Target, a bacterial carrier domain-containing protein: MDEFLTEMSEILEEDVTMSDELGRFESWDSLASLSVMAMADSKFGVRIGPQELNPAMTLDQLYTLIRSKKAS

Starting nanobody (VHH): EVQLVESGGGLVQAGGSLRLSCAASGFTEPIDIFDWYRQAPGKQRVVVASISRLGSTVYSNSVKGRFTISRDNAKNTVYLQMNSLKPEDTAVYYCAADLDTEYFASLVAYWGQGTQVTVSS

The predicted pose of the binder on its target:
């Protein structure tokens, strides 16, 4: 969890909390969404498609999505 | 000793409902993610639903709108309410718990024994 918040803070260029919605960040754009997908792949070994991201998601919802795919 | 124990499986008619429970015991750290998996005969085990400690949920498309995952953090227990059951939901259902926040340390930390759900037409 702390590692995830650190990565998201770097992508979004500010401090973040699990309750924050992606769309509330001025930095949330198509480049940020690509960075999230790349981070999921490189750090968690999971593939997130662009259709799985939306501005209404909280960081906790995104984290849960990533973790649900990590299991096999 | 760490245990996950599922209960609530059984035989049910199509269109019926079942509620699965999974009690976790022996854990010294809070469980971060609970998951429900299922394995149909001759198929790979697949994730059905997941829930975070803060209550965010993820569902597979095949169960969205019919199944509801919930958890009681005080009881260290996760539930799966299964409504509008179909014969294709027939499987062994497994509870899983993940304590690991490291990037690649483990895919799933702990598994239950499984509980059979059979949906007849």
């Amino acid at each position: 969890m702390d590692e995830f918040l650190t990565e998201m803070s770097e992508i979004l260029e500010e401090d973040v909390t699990m309750s924050d919605e992606l769309g509330r960040f001025e930095s949330w754009d198509s480049l940020a969404s690509l960075s999230v997908m790349a981070m999921a792949d490189s750090k968690f070994g999971v593939r997130i498609g662009p259709q799985e991201l939306n501005p209404a998601m909280t960081l906790d919802q995104l984290y849960t999505l990533i973790r649900s795919k990590k299991a096999s | 000793e760490v245990q996950l124990v599922e209960s609530g499986g059984g035989l049910v008619q199509a269109g019926g409902s079942l509620r699965l429970s999974c009690a976790a015991s022996g854990f010294t750290e809070p469980i971060d993610i609970f998951d429900w998996y299922r394995q149909a005969p001759g198929k790979q085990r697949v994730v059905v639903a997941s829930i975070s400690r803060l209550g965010s949920t993820v569902y597979s498309n095949s169960v969205k709108g019919r199944f509801t995952i919930s958890r009681d953090n005080a009881k260290n227990t996760v539930y799966l309410q299964m409504n509008s059951l179909k014969p294709e939901d027939t499987a062994v259902y497994y509870c899983a718990a993940d304590l690991d926040t490291e990037y690649f340390a483990s895919l799933v930390a702990y598994w239950g024994q499984g509980t059979q759900v059979t949906v007849s037409s």

The site was mostly helical. The target's Asp60 and Gln61 met the binder's CDR2 loop, its Tyr63 and Arg67 met CDR1, and its Glu3, Lys43, Phe44, Arg67, Lys70 and Ala71 met CDR3. Numbering is sequential along each chain rather than by an antibody scheme, and all mutations were in the binder. Every structure and effect on binding described here came from computational prediction, with nothing measured in a laboratory.

## Trial 1

Ile51→Val + Thr101→Val + Tyr103→His changed two peripheral residues and a well-connected tyrosine, which lay against target Glu3, Glu7, Lys43 and Phe44 and hydrogen-bonded to Glu3 and Lys70. The modelled interface deteriorated relative to the starting design. No reliable pose emerged, so contacts could not explain the loss.

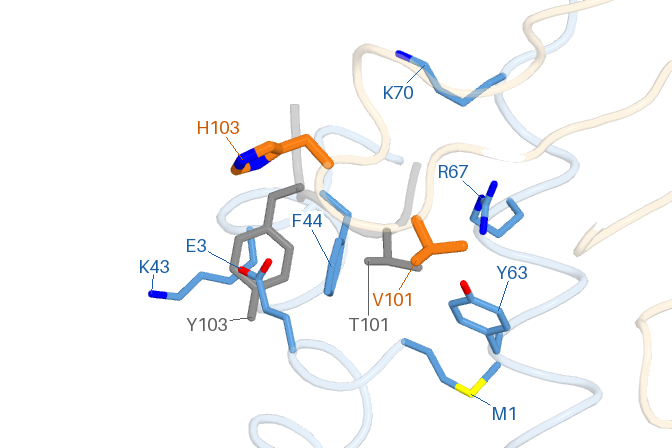
Tyr103→His and Thr101→Val near target Glu3 and Phe44, with old side chains gray, new ones orange and target residues blue. Dashes in these pictures mark polar contacts in a single prediction; the text counts only contacts that most of the models share.

## Trial 2

In Ile33→Asp + Glu102→Asp, the isoleucine had rested against target Arg67, while the glutamate only grazed the site. The modelled interface deteriorated, leaving the binder's placement uncertain. Aspartate can pair with arginine, but this position may have needed a nonpolar surface instead.

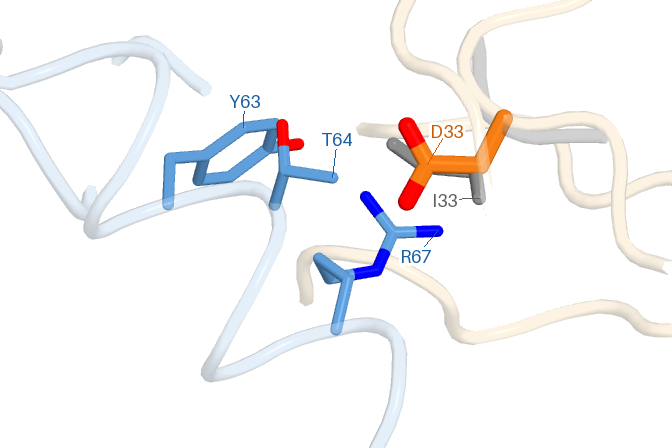
Ile33→Asp overlaid on the earlier pose, by target Tyr63, Thr64 and Arg67.

## Trial 3

Ser52→Leu + Val58→Ser + Leu107→Tyr replaced, respectively, a hydrogen-bond partner of target Asp60, a contact with target Thr64 and Leu65, and another with target Lys70 and Ala71. The modelled interface deteriorated sharply, without a dependable pose. Leucine has no hydroxyl to offer the aspartate, one possible cause among the three changes.

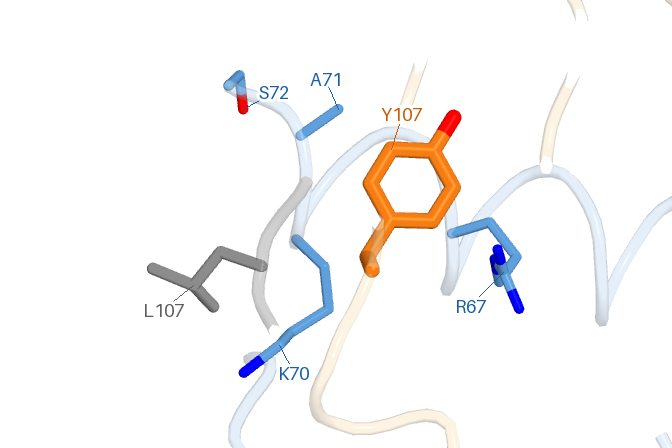
Leu107→Tyr beside target Lys70 and Ala71.

## Trial 4

Before Ile33→Tyr + Ser56→Lys, the isoleucine touched target Arg67 and the serine hydrogen-bonded to target Asp60. A large deterioration of the modelled interface followed. No trustworthy pose was found, but lysine, despite its complementary charge, may have been too long for the serine's place.

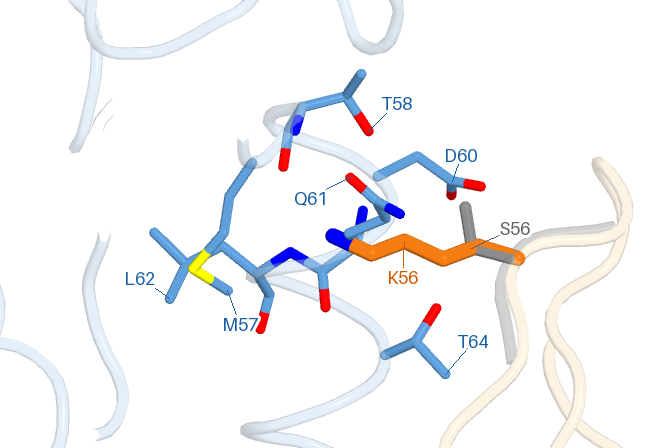
Ser56→Lys overlaid on the earlier pose, by target Asp60 and Gln61.

## Trial 5

Arg53→Leu + Gly55→Ser altered residues that only brushed target Met1 and Asp60. The modelled interface deteriorated, and the new contacts were uncertain. Glycine permits backbone angles that other residues resist, so the shape of CDR2 may have suffered.

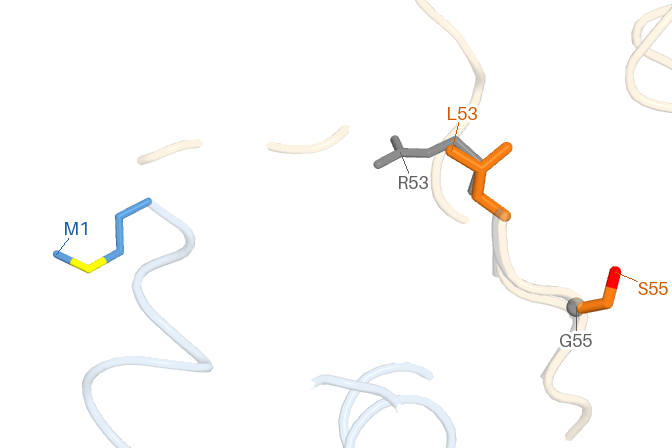
Gly55→Ser and Arg53→Leu, with target Met1.

## Trial 6

Ser52→Ala + Ser56→Asp + Asp100→Ile changed both serines bonded to target Asp60, plus an aspartate at the fringe of target Arg67. The modelled interface deteriorated severely, with no credible pose. Removing two hydroxyls while setting one negative charge beside another was a plausible cause.

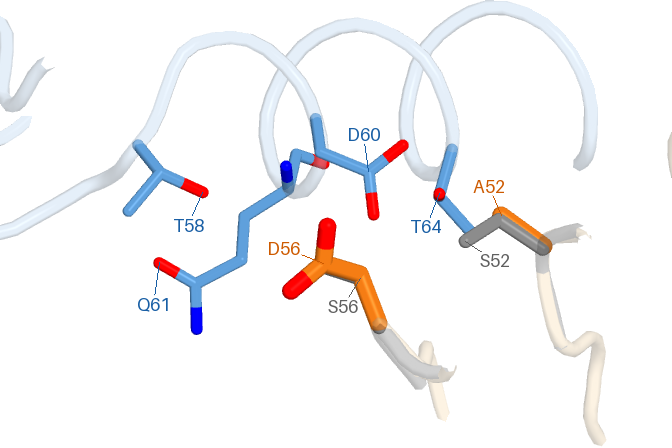
Ser56→Asp and Ser52→Ala overlaid on the earlier pose, around target Asp60.

## Trial 7

Ser50→Ala + Thr101→Ser + Tyr103→Leu combined two marginal positions with the tyrosine that spanned target Glu3, Glu7, Lys43 and Phe44. The modelled interface improved, and all three mutations were carried forward in the best design so far.

Binder Leu103 kept contact with target Glu3 and Phe44 and reached Tyr63 and Arg67, whereas binder Ala50 remained marginal and Ser101 made no lasting contact. Elsewhere, binder Ile33 gained contact with target Tyr63 and binder Ser106 a backbone hydrogen bond with target Ala71, although binder Asp98 lost its salt bridge to target Arg67. Compact, nonpolar leucine probably suited the space by the target's aromatic rings, but its effect was not isolated.

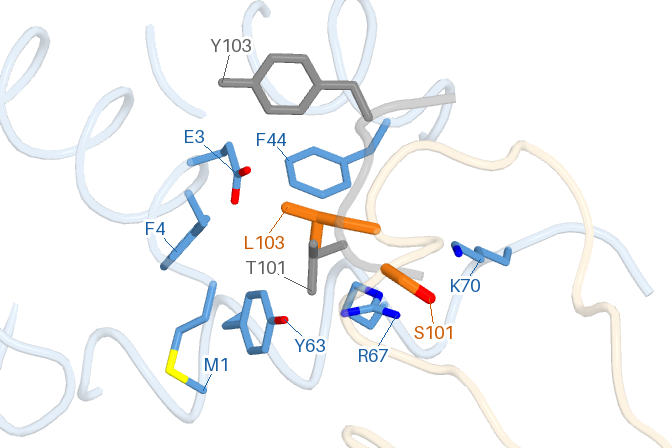
Tyr103→Leu and Thr101→Ser near target Phe44, Tyr63 and Arg67, with the old binder overlaid on the new pose.

## Trial 8

Ser56→Tyr + Asp98→Glu + Ala105→Thr came next. The serine had bonded to target Asp60, while the aspartate and alanine held target Lys70 through a salt bridge and a backbone hydrogen bond. Against the best design so far, the modelled interface deteriorated greatly. The pose was unresolved, though a bulky ring may have crowded CDR2 against the target.

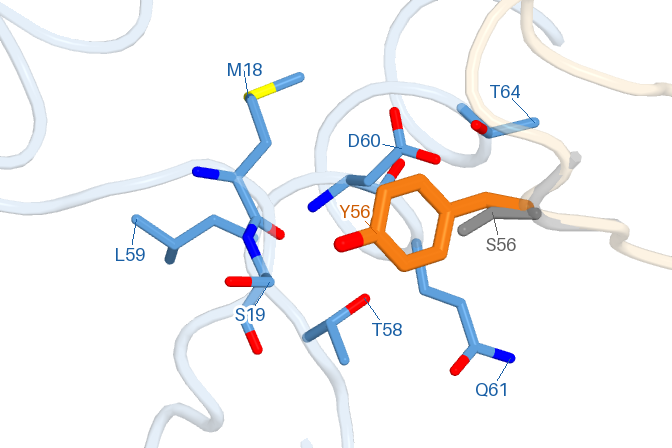
Ser56→Tyr overlaid on the earlier pose, by target Asp60 and Gln61.

## Trial 9

Leu103→Ser + Phe104→Leu changed neighbors that both touched target Glu3 and Phe44. The modelled interface deteriorated markedly. Binder Ser103 only skimmed target Glu3, while binder Leu104 contacted target Glu3, Phe4, Lys43 and Phe44. Among other rearrangements, the salt bridge to target Lys70 disappeared. Since position 104 stayed engaged, lost nonpolar packing at 103 seemed the likelier cause.

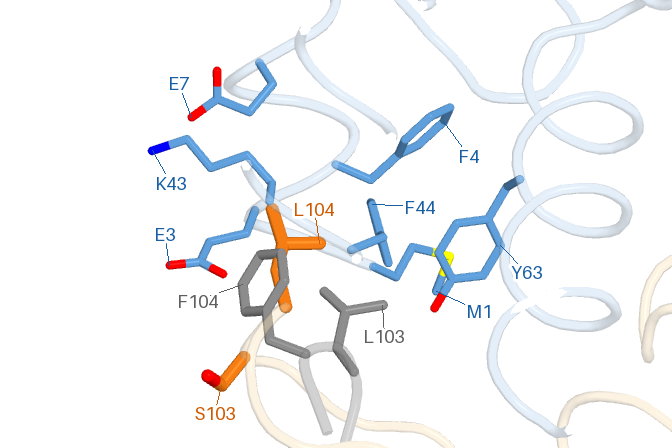
Phe104→Leu and Leu103→Ser near target Glu3, Phe4 and Phe44.

## Trial 10

Ser56→Arg + Asp98→Trp + Leu103→Gly replaced partners of target Asp60, Lys70 and Phe44, respectively. The modelled interface deteriorated steeply and gave no reliable pose. A hydroxyl, a salt bridge and a nonpolar side chain were removed together, and any of them could have mattered.

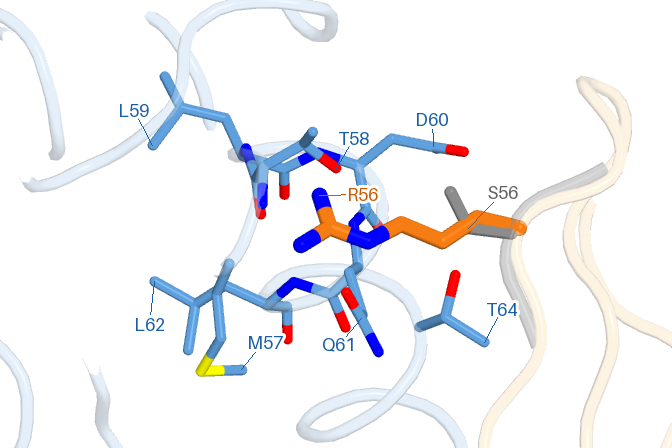
Ser56→Arg overlaid on the earlier pose, by target Asp60 and Gln61.

## Trial 11

In Asp100→Glu + Phe104→Leu, the aspartate had bonded to the backbone of target Met1, close to the like-charged Glu3. The phenylalanine had touched target Glu3, Lys43 and Phe44. Deterioration of the modelled interface was large, and the placement was uncertain. The longer glutamate might have disturbed the hydrogen bond or increased repulsion.

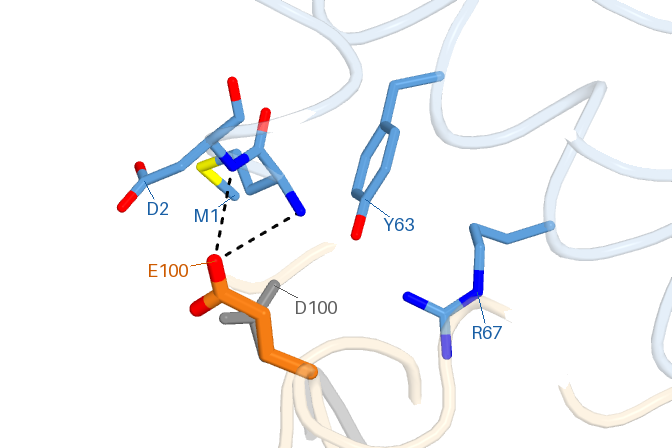
Asp100→Glu near target Met1, Asp2 and Arg67.

## Trial 12

Phe104→Leu + Leu107→Glu altered the same phenylalanine and a leucine resting on target Ala71. The modelled interface deteriorated substantially. Binder Leu104 retained only target Lys43, binder Glu107 hardly reached target Lys70, and CDR1 lost packing against target Tyr63. Glutamate apparently gave up a nonpolar contact without earning a salt bridge, though both mutations may have contributed.

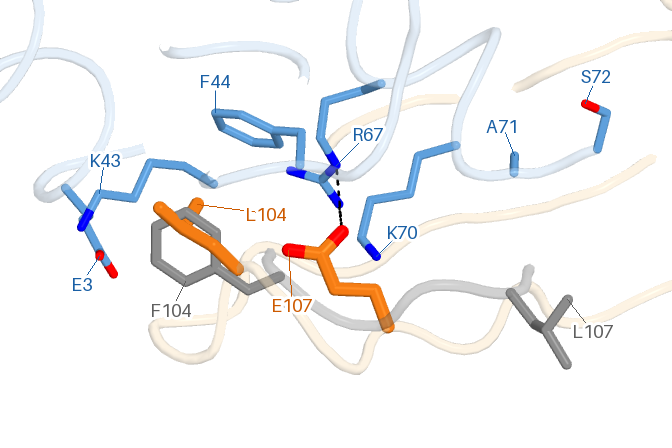
Phe104→Leu and Leu107→Glu near target Lys43, Lys70 and Ala71.

## Trial 13

Gly55→His + Ser56→Leu + Val58→His enlarged three CDR2 residues lying along target Asp60, Gln61, Thr64 and Leu65. The result was a severe deterioration of the modelled interface. Although no pose could be trusted, added bulk may have kept the loop from approaching the helix.

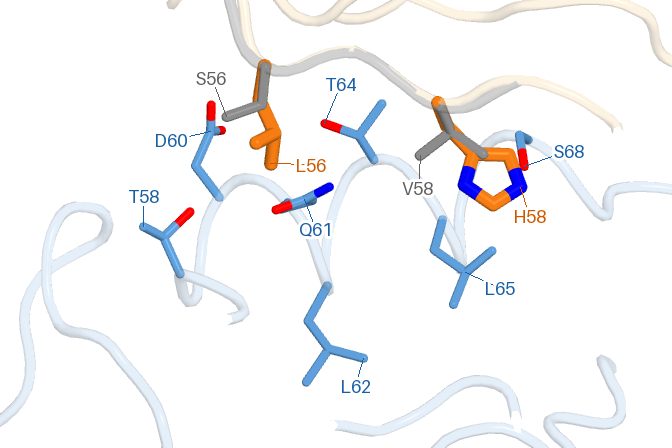
Val58→His and Ser56→Leu overlaid on the earlier pose, by target Asp60 and Thr64.

## Trial 14

Asp100→Glu + Leu103→Ser replaced the aspartate bonded to target Met1 and the leucine against target Glu3, Phe44, Tyr63 and Arg67. The modelled interface deteriorated heavily, with no settled pose. As suspected in trial 9, serine may have been too small and polar to stand in for leucine.

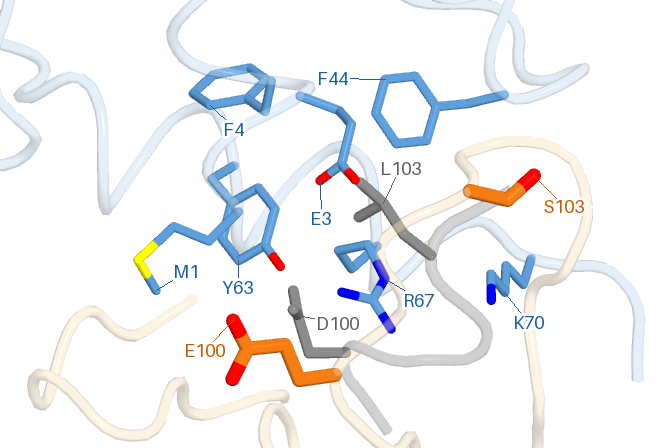
Leu103→Ser and Asp100→Glu overlaid on the earlier pose, near target Met1 and Phe44.

## Trial 15

Glu102→Asp + Phe104→Ile + Leu107→Arg changed CDR3 residues whose partners included target Lys70, Phe44 and Ala71, respectively. The modelled interface deteriorated sharply. The new contacts were unclear, but arginine may have been repelled by the target's positive Arg67 and Lys70.

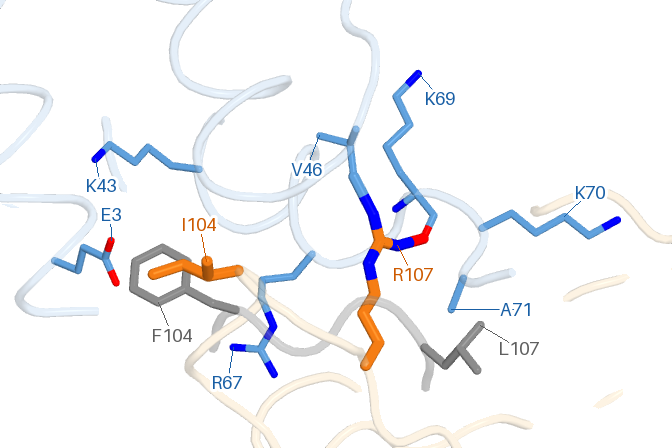
Phe104→Ile and Leu107→Arg near target Lys43, Arg67 and Lys70.

## Trial 16

Leu54→Phe + Val58→Leu + Val108→Ile enlarged three nonpolar residues. The first had touched target Met18 and Asp60, the second Thr64 and Leu65, and the third Lys70 and Ala71. The modelled interface deteriorated by a wide margin, leaving no dependable pose. With the nonpolar character preserved, size or shape was the likelier problem.

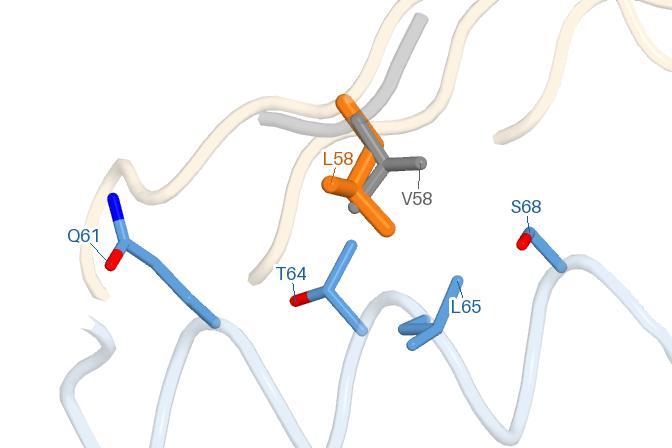
Val58→Leu beside target Thr64 and Leu65.

## Trial 17

Ile51→Phe + Val58→Tyr + Phe104→Tyr replaced an isoleucine grazing target Thr64, the valine against that same helix, and the ring on target Phe44. The modelled interface deteriorated greatly. No clear pose showed why, though this resembled the other trials that enlarged binder Val58.

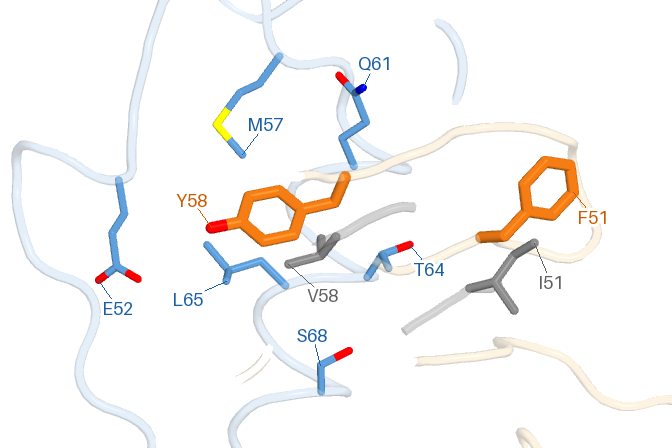
Val58→Tyr and Ile51→Phe near target Thr64 and Leu65.

## Trial 18

Before Glu102→Pro + Leu103→Ser, the glutamate's backbone bonded to target Lys70 and the leucine lay against target Phe44 and Tyr63. The modelled interface deteriorated. Both new residues merely brushed target Glu3, and binder Asp32 lost its hold on target Tyr63. New contacts elsewhere, including binder Tyr37 with target Ala71, apparently could not make up for a disengaged stretch of CDR3.

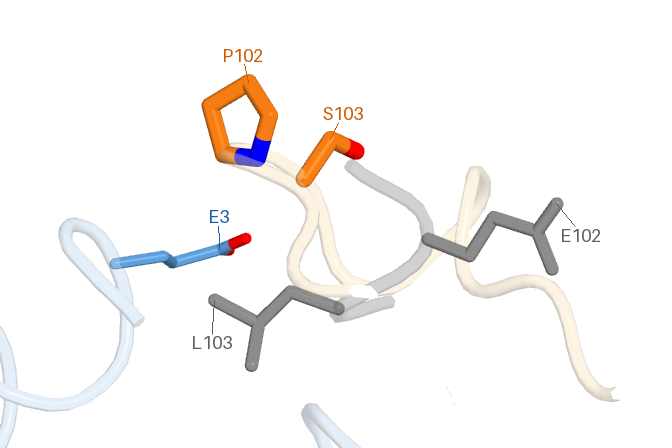
Leu103→Ser and Glu102→Pro near target Glu3, with the old binder overlaid on the new pose.

## Trial 19

Ile33→Phe + Phe104→Leu changed the isoleucine on target Tyr63 and Arg67 and the phenylalanine on target Glu3, Lys43 and Phe44. The modelled interface improved greatly, and both mutations were kept.

The pose shifted. Binder Phe33 covered target Tyr63, Thr64 and Arg67, while binder Leu104 touched only target Phe44. Binder Asp32 lost its contacts with target Tyr63 and Arg67, but binder Asp35 formed a salt bridge to that arginine. Binder Val47 also reached target Ala71, and binder Ser56 bonded to the backbone of target Gln61.

Because Phe104→Leu had appeared in three losing combinations, the broad ring at 33 was the likelier driver, although neither mutation was tested alone. Tyrosine at 33 had fared badly in trial 4, perhaps because of its hydroxyl or the accompanying Ser56→Lys.

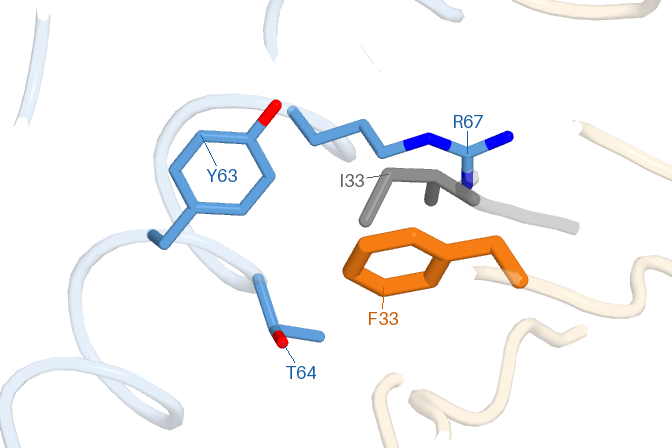
Ile33→Phe beside target Tyr63, Thor64 and Arg67.

## The overall best design

The design from trial 19 was the best overall: EVQLVESGGGLVQAGGSLRLSCAASGFTEPIDFFDWYRQAPGKQRVVVAAISRLGSTVYSNSVKGRFTISRDNAKNTVYLQMNSLKPEDTAVYYCAADLDSELLASLVAYWGQGTQVTVSS

It carried Ile33→Phe + Ser50→Ala + Thr101→Ser + Tyr103→Leu + Phe104→Leu, and its modelled interface was confidently predicted and much improved over the start.

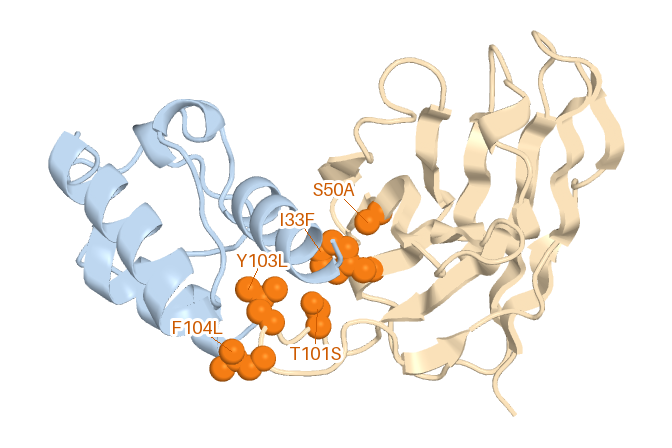
The whole final complex, with the target pale blue, the binder pale orange and side chains that differ from the start as orange spheres.

## What the predictions favored

The predictions favored nonpolar side chains around target Tyr63 and Arg67: phenylalanine at binder position 33 and leucine at 103. In the final pose that leucine touched target Phe4, Phe44, Tyr63, Ile66, Arg67 and Lys70, with binder Leu104 and Leu107 extending the surface. Arginine offers both a hydrocarbon stem and a charged tip, and binder Asp35 and Asp98 complemented the packing with salt bridges to target Arg67. Binder Ser101 added hydrogen bonds to target Met1 and Tyr63.

At target Asp60, the preference was for small hydrogen-bond donors, binder Ser52 and Ser56, flanked by the modest nonpolar side chains of Leu54 and Val58.

The binder changes to avoid were replacing either CDR2 serine or Val58, shrinking Leu103 to serine or glycine, and placing a charge at 33 or 107. Each came with a poorer modelled interface, but always alongside other mutations, so these preferences remained inferences from computed combinations.